Side-chain substitutions in a nanobody against a Pseudomonas PAAR motif family protein

The target was a PAAR motif family protein from Pseudomonas, possibly a single domain of it.

Target sequence: MTRNDQPAKPEAIYRLATQGSRTRKGGVIRQASAPLTIMLDDGQIVRVAQTGDDAEYPDGSRAHIISGAGTQGQLQEQAVALVGSALSNGDEIIDTPQNTALISKRQGVPMADDFLTSVG

Starting nanobody, numbered sequentially along the chain: QVQLQESGGGLVQAGGSLRLSCAASERTSSIFYMGWFRQGPGKEREFAAAIITRIDITYYADSVKGRFTISRDNDKNTVYLQMNSLKPDDTAVYYCAASKNTYDIQLNNEKEYDYWGQGTQVTVSS

A model of the two together, with the target as the first chain:
């Protein structure tokens, strides 16, 4: 009850998107602006992405991140982006170069209503 | 201003588990992130795990990833470190730390933490 050798598994895991994250339609987040950085296994430091940051495509076009962690991931004015965040062109972030920084959905604790919903 | 009180340390056999608690004297809305650092015998203090207190963004040192879980209970102004599969190398004084800084956050950098508890001893016997 109060002592449990095995913590409950989280209901879901959402990995933070960063510089270097990739989208389903071939975009890449080249510049990211959240006030949080992560050191990768090779020692490279990458910045966490947030709503409003752009994906860049091979044809030179851009789309911006329109959904993220909502108020649950708002570090300053914008919310951090996640694997699963939508882009303004209908694309979606599908990968991230890091696996240590994450948001967990806990059993019995609902995510905020604005979690992974599009911002205007 | 922020006072941090660790608890839950003790002696445990290798392979066992402990849960550390860190209670903060101020409401969690005034603390932006909290973390755990540890200092083993004859070693420098090192980062273990951190969490942003308003949201569940967590970060783990490679040496504890998969074995330790950080969590929070905002109603109690408390952060927890669940430590499983403990090894003798986990023997250390574990310090809770907190920061109100919201700019250019690097959760594993001890210089970013302004408030520190006094530490709780964890000893893992072989």
């Amino acid at each position: 009850m109060t002592r449990n050798d095995q913590p409950a598994k989280p209901e879901a895991i959402y990995r933070l998107a960063t510089q270097g994250s990739r989208t389903r339609k071939g975009g890449v987040i080249r510049q990211a602006s959240a006030p949080l950085t992560i050191m990768l296994d090779d020692g490279q430091i990458v910045r966490v992405a947030q709503t409003g940051d752009d994906a860049e495509y091979p044809d030179g076009s851009r789309a911006h991140i329109i959904s993220g962690a909502g108020t649950q991931g708002q570090l300053q004015e914008q919310a951090v982006a996640l694997v699963g965040s939508a882009l303004s062109n209908g694309d979606e972030i599908i990968d991230t170069p890091q696996n240590t920084a994450l948001i967990s959905k806990r059993q019995g604790v609902p995510m905020a209503d604005d979690f992974l919903t599009s911002v205007g | 201003q922020v006072q941090l009180q660790e608890s839950g340390g003790g002696l445990v056999q290798a392979g066992g588990s402990l849960r550390l608690s860190c209670a903060a004297s101020e409401r969690t809305s005034s603390i932006f992130y909290m973390g755990w650092f540890r200092q083993g015998p004859g070693k420098e203090r090192e980062f273990a795990a951190a969490i942003i207190t308003r949201i569940d963004i967590t970060y783990y040192a490679d040496s504890v990833k998969g074995r330790f879980t950080i969590s929070r209970d905002n109603d109690k102004n408390t952060v927890y470190l669940q430590m499983n599969s403990l090894k003798p190398d986990d023997t250390a004084v574990y310090y809770c730390a907190a920061s109100k800084n919201t700019y250019d956050i690097q959760l594993n950098n001890e210089k970013e933490y302004d408030y520190w508890g006094q530490g709780t001893q964890v000893t893992v016997s072989s």

All structures and outcomes were computational predictions, and none came from a laboratory measurement.

Design 1 changed Phe32 to Trp in the binder's CDR1, which was inconsequential for predicted binding. Phe32 had rested against target Leu75, whereas the larger indole only grazed it. Hydrogen bonds appeared from binder Thr58 and Tyr60 to the backbone of target Leu102 and Thr100, respectively, without a net benefit. The starting nanobody remained the current lead.

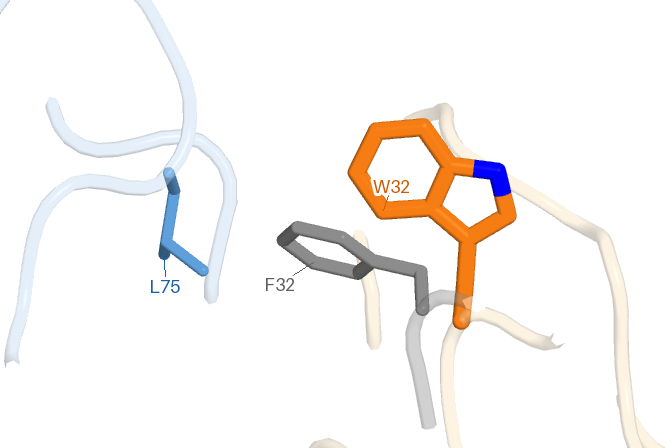
Binder Phe32 to Trp beside target Leu75, with the old side chain in gray, the new one in orange and the target in blue. These views use one predicted model apiece and draw its polar contacts as dashes; a bond that most other predictions lack is treated as absent in the text.

Design 2, with Ile52 to Arg and Asp56 to Ser in CDR2, underperformed the current lead by a wide margin in modelled binding. Ile52 had packed against target Leu75, while Asp56 had only brushed target Leu102, Ile103, Ser104 and Arg106. The variant could not be placed reliably on the target. A charge beside a leucine was a plausible cause, although the two substitutions were not separated.

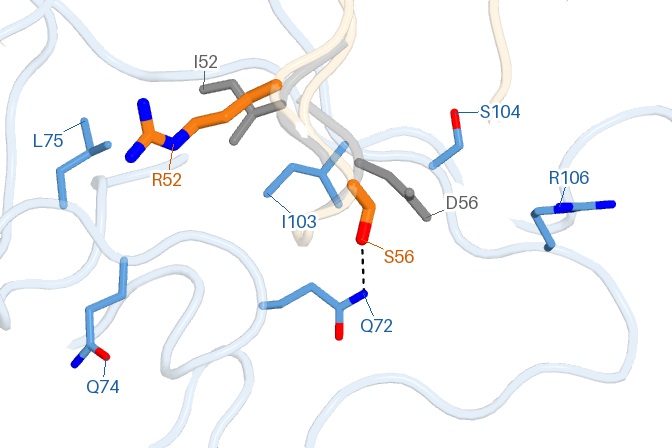
Binder Ile52 to Arg and Asp56 to Ser, with target Gln72, Leu75, Ile103 and Arg106.

Design 3, Ile57 to Trp in CDR2, showed a large loss in predicted affinity. Ile57 had nestled among target Leu16, Val80 and Ile103, and no dependable binding arrangement emerged after its replacement. Tryptophan is also hydrophobic, so its broad, rigid ring was probably the wrong size or shape for this site.

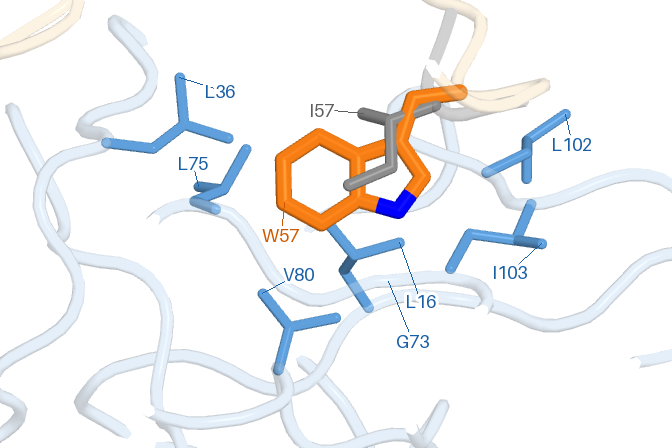
Binder Ile57 to Trp among target Leu16, Leu36, Leu75, Val80 and Ile103.

With Asp104 to Phe included in CDR3, design 4 was expected to bind less well than the current lead. Asp104 had formed a salt bridge with target Arg47, whereas the phenyl ring simply lay against that residue. Neighbouring binder Ile105 also lost its backbone hydrogen bond to target Pro35. Packing apparently did not compensate for these polar interactions.

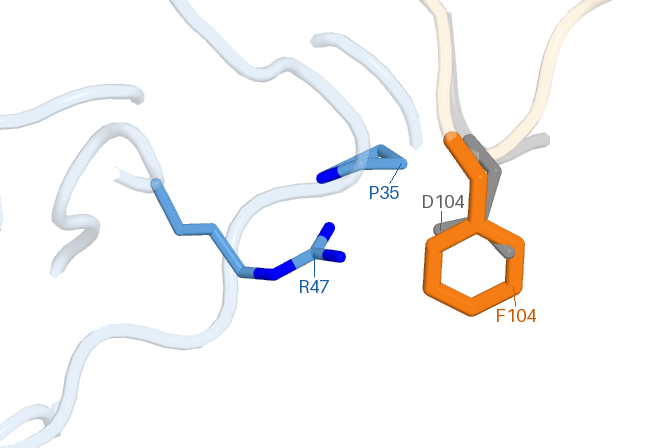
Binder Asp104 to Phe, with target Pro35 and Arg47.

In design 5, combining Ile57 to Lys with Asp104 to Thr was very harmful to predicted binding. The first substitution put a charge where isoleucine had met target Leu16, Val80 and Ile103, and the second removed the acidic partner of target Arg47. Either could have contributed, and the modelled complex was too uncertain to reveal new contacts.

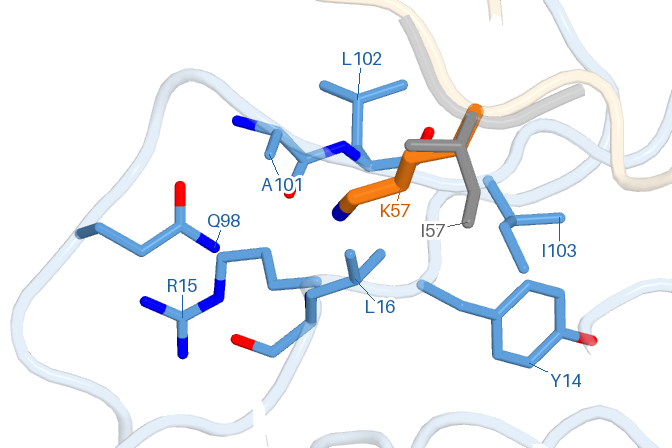
Binder Ile57 to Lys, laid onto the earlier design's pose, with target Tyr14, Leu16, Ala101 and Ile103.

Design 6, Tyr33 to His in CDR1, paralleled the current lead in computed binding. Neither ring made a persistent contact with the target, which may explain the tolerance. Elsewhere, the hydrogen bonds seen in design 1 reappeared and binder Lys65 met target Asn99, while binder Ile52 lost its packing against target Leu75. The substitution was not retained.

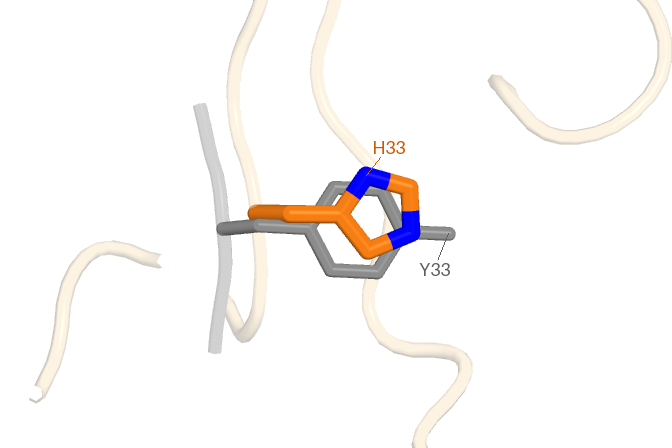
Binder Tyr33 to His, with no target residue near enough to be drawn.

Design 7, carrying Ile55 to Val and Ile57 to Thr, registered a large drop in predicted affinity. Ile55 had lain against target Gln72, Gly73 and Leu75, but the variant had no well-defined position on the target. Threonine keeps the branching of isoleucine while being smaller and polar, so it may have suited the nonpolar site around binder position 57 poorly. Its effect was not isolated from that of the valine.

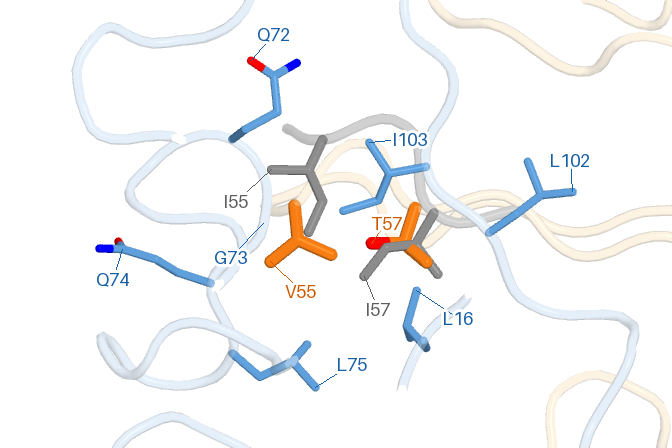
Binder Ile55 to Val and Ile57 to Thr, with target Leu16, Gln72, Gly73, Leu75 and Ile103.

With Asp104 to Gln in place, design 8 was predicted to track the current lead closely. The salt bridge to target Arg47 became a hydrogen bond, and binder Asp56 gained a salt bridge to target Arg106. A neutral polar partner for Arg47 seemed adequate in this background, perhaps helped by the new charge pair. The starting nanobody was kept.

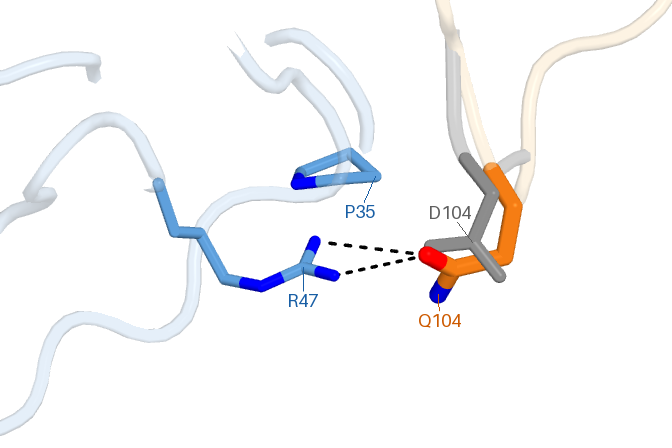
Binder Asp104 to Gln, with target Pro35 and Arg47.

In design 9, Thr102 to Ser in CDR3 was beneficial for predicted binding. Threonine had made a backbone hydrogen bond to target Gln76, whereas serine, one methyl group smaller, only skimmed target Pro35 and Gln76. Elsewhere, binder Thr58 gained a hydrogen bond to the backbone of target Leu102, and binder Lys65 packed against target Asn99. Both had also appeared without benefit in design 6, so the contacts did not readily explain the gain. Design 9 became the current lead.

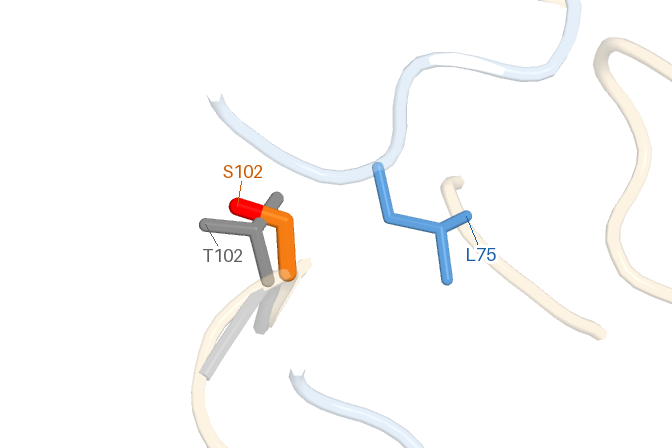
Binder Thr102 to Ser, with target Leu75.

Design 10, with Asp56 to Tyr and Tyr59 to Glu in CDR2, roughly matched the current lead in modelled binding. Asp56 had by then formed a salt bridge with target Arg106, which Tyr56 replaced with packing and a hydrogen bond. Tyr59 had covered target Ile38, Thr100 and Ala101 and bonded to the backbone of target Met39, whereas Glu59 engaged only Thr100, through packing and a hydrogen bond. Binder Gln106 gained a hydrogen bond to target Thr37, and binder Lys65 lost its packing on target Asn99 and Thr100. Gains and losses may have cancelled, and neither substitution was kept.

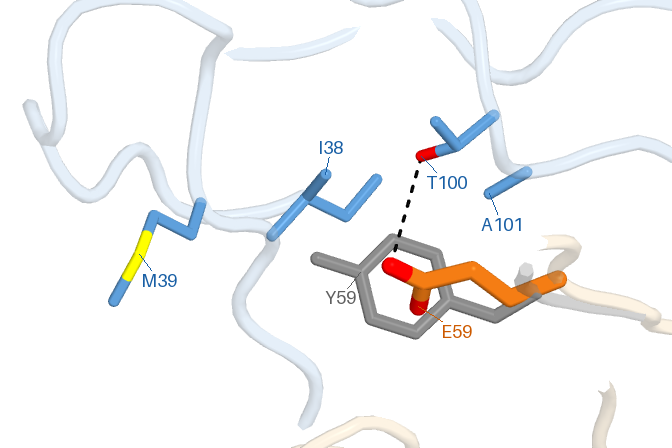
Binder Tyr59 to Glu, with target Ile38, Met39, Thr100 and Ala101.

Design 11, Asp56 to Tyr alone, gave a loss in predicted affinity. The ring leaned on target Arg106, but the salt bridge was gone and no hydrogen bond replaced it. Losing that polar interaction was the likely cost. The comparison with design 10 suggested that Glu59 had offset the penalty there, possibly indirectly.

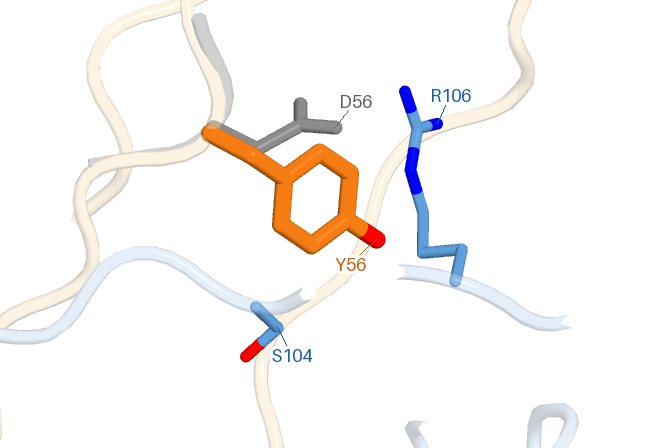
Binder Asp56 to Tyr, with target Ser104 and Arg106.

With both Asp56 to Gly and Ile105 to Phe present, design 12 was expected to underperform the current lead. Gly56 gave up the salt bridge to target Arg106 and hardly reached target Leu102. In CDR3, Phe105 preserved the backbone hydrogen bonds to target Pro35 and Thr37 and the packing on target Leu36, and added packing on Pro35. Because these contacts survived, the missing aspartate or the flexibility of glycine seemed the likelier cause, although neither substitution was tried alone.

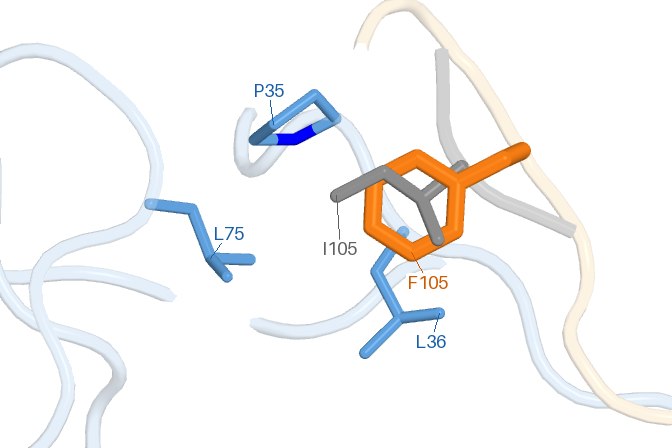
Binder Ile105 to Phe, with target Pro35, Leu36 and Leu75.

In design 13, pairing Ile55 to Val with Thr58 to Ile improved predicted binding. Val55 still fitted against target Gln72 and Gly73. Ile58 kept the backbone pairing with target Leu102, a strand residue, and exchanged threonine's additional hydrogen bond for nonpolar packing on that leucine. Binder Asp56 gained hydrogen bonds to target Gln72, while binder Ile57 gained contact with target Leu75 and lost it with Leu16. The credit could not be divided, but the tolerance of Val55 here pointed to Thr57 as the problem in design 7. Both substitutions were carried into the current lead.

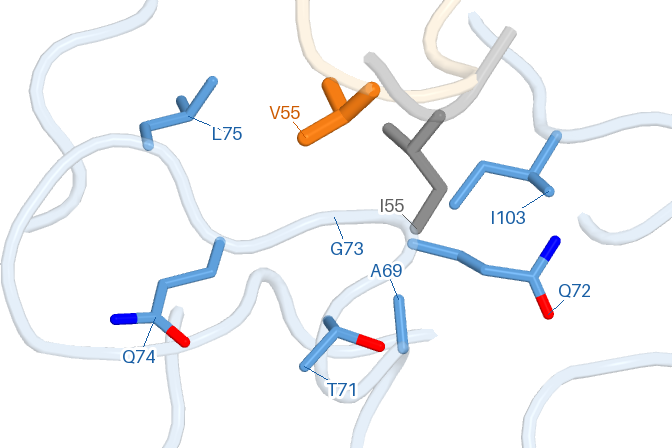
Binder Ile55 to Val, with target Thr71, Gln72, Gly73, Gln74 and Leu75.

Design 14, with Tyr33 to Phe and Arg54 to Ser, was about level with the current lead in computed binding. Binder position 33 made no lasting target contact with either ring. Arg54 had only grazed target Leu75, and serine found no regular partner. Neither original side chain appeared to contribute much, and the pair was not adopted.

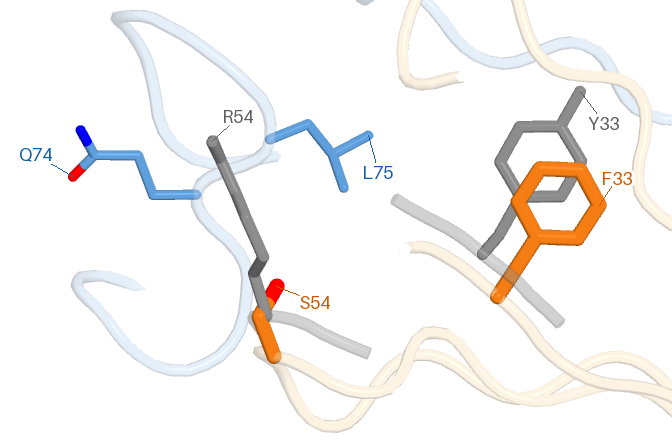
Binder Tyr33 to Phe and Arg54 to Ser, with target Gln74 and Leu75.

Design 15, carrying Arg54 to Trp and Ser102 to Leu, showed a gain in predicted affinity. Trp54 packed against target Leu75, which arginine had scarcely reached, while binder Leu102 lacked even the faint contacts of serine. Binder Ile57 regained target Leu16. Binder Tyr59 picked up target Leu36 as binder Leu107 left it, and the tyrosine's hydrogen bond moved from the backbone of target Met39 to that of Thr37. An aromatic face covering a leucine offered the most direct explanation, but an indirect effect of binder position 102 remained possible, given design 9. This design became the current lead.

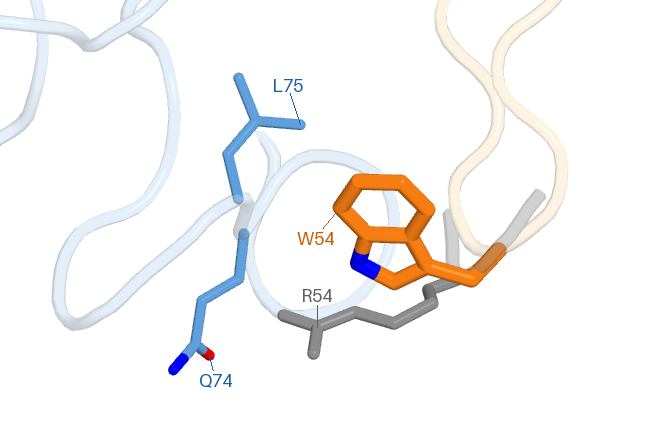
Binder Arg54 to Trp, with target Gln74 and Leu75.

With Val55 to Gln and Ile105 to Leu included, design 16 was predicted to bind far less well than the current lead. Valine had packed on target Gln72 and Gly73, whereas glutamine lay against target Gly73 and Gln74 and hydrogen bonded to their backbone. Leu105 reproduced the contacts of isoleucine, but binder Ile57 lost target Leu16. The longer, polar Gln55 may have disturbed the seating of CDR2. However, design 13 had lost the Leu16 contact and still improved, so the size of this drop was not well explained.

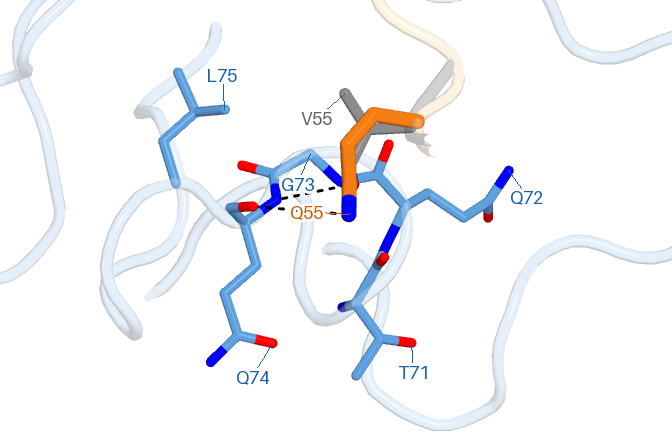
Binder Val55 to Gln, with target Gln72, Gly73, Gln74 and Leu75.

In design 17, Ile57 to Arg was severely detrimental to modelled binding. In the current lead, Ile57 was surrounded by target Leu16, Leu36, Gly73, Leu75, Val80 and Ile103, and with arginine no credible complex was obtained. This nonpolar pocket probably could not accommodate a long, charged side chain.

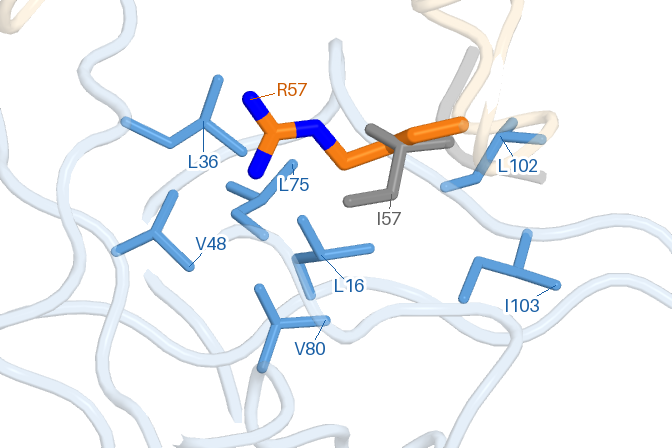
Binder Ile57 to Arg, laid onto the earlier design's pose, with target Leu16, Leu36, Leu75, Val80 and Ile103.

Design 18, which introduced Asp104 to Gln into the current lead, fell far short of it in predicted binding. As in design 8, the salt bridge to target Arg47 became a hydrogen bond, but this time no new salt bridge appeared elsewhere. Binder Asn108 lost its packing on target Met39, while binder Leu107 regained target Leu36. The charge pair may have mattered more in this background, although the contacts only partly accounted for the difference.

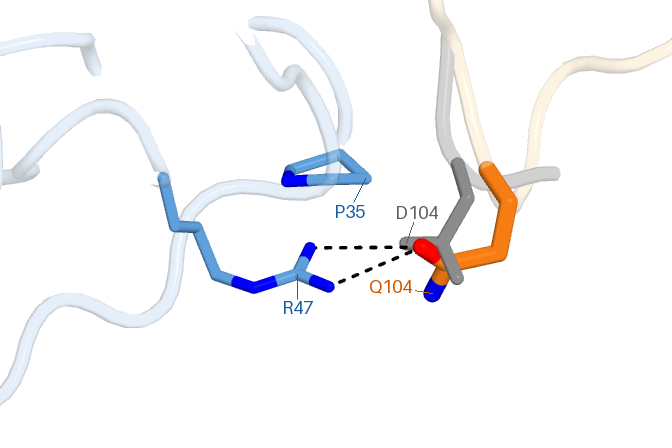
Binder Asp104 to Gln beside target Pro35 and Arg47.

The best design overall was design 15, which was predicted to bind far better than the starting nanobody and had a confidently modelled interface. It carried Arg54 to Trp, Ile55 to Val, Thr58 to Ile and Thr102 to Leu, the last by way of serine.

Final sequence: QVQLQESGGGLVQAGGSLRLSCAASERTSSIFYMGWFRQGPGKEREFAAAIITWVDIIYYADSVKGRFTISRDNDKNTVYLQMNSLKPDDTAVYYCAASKNLYDIQLNNEKEYDYWGQGTQVTVSS

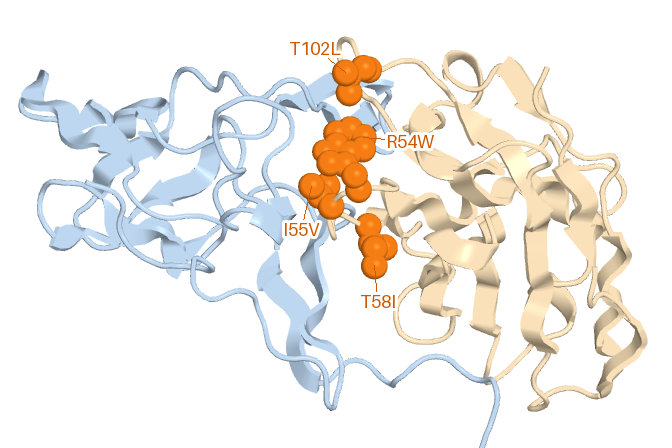
The whole final complex, with the target in pale blue, the binder in pale orange and the side chains that differ from the start as orange spheres.

Taken together, the predictions favored a largely hydrophobic CDR2 centred on Ile57, whose medium-sized aliphatic side chain sat among target Leu16, Leu36, Leu75, Val80 and Ile103. Around it, they favored an aromatic residue at binder position 54 against target Leu75, a compact nonpolar one at 55 against target Gln72 and Gly73, and an aliphatic one at 58 against target Leu102, although each arrived as part of a pair. Aspartate was preferred at binder position 56, where it made polar contacts with target Arg106 or Gln72. Binder Tyr59 packed broadly but could give way to glutamate when Tyr56 was present.

Backbone hydrogen bonds tied binder positions 58 and 60 to target Leu102 and Thr100, and binder Ile105 to target Pro35 and Thr37. An acidic residue at binder position 104 was the most dependable partner for target Arg47, with glutamine tolerated only in the starting background. The CDR1 substitutions made little difference, whereas binder position 102 could matter despite little direct contact. The predictions disfavored designs with a bulky, polar or charged residue at binder position 57, phenylalanine at 104, tyrosine alone at 56, Gly56 together with Phe105, or Gln55 together with Leu105.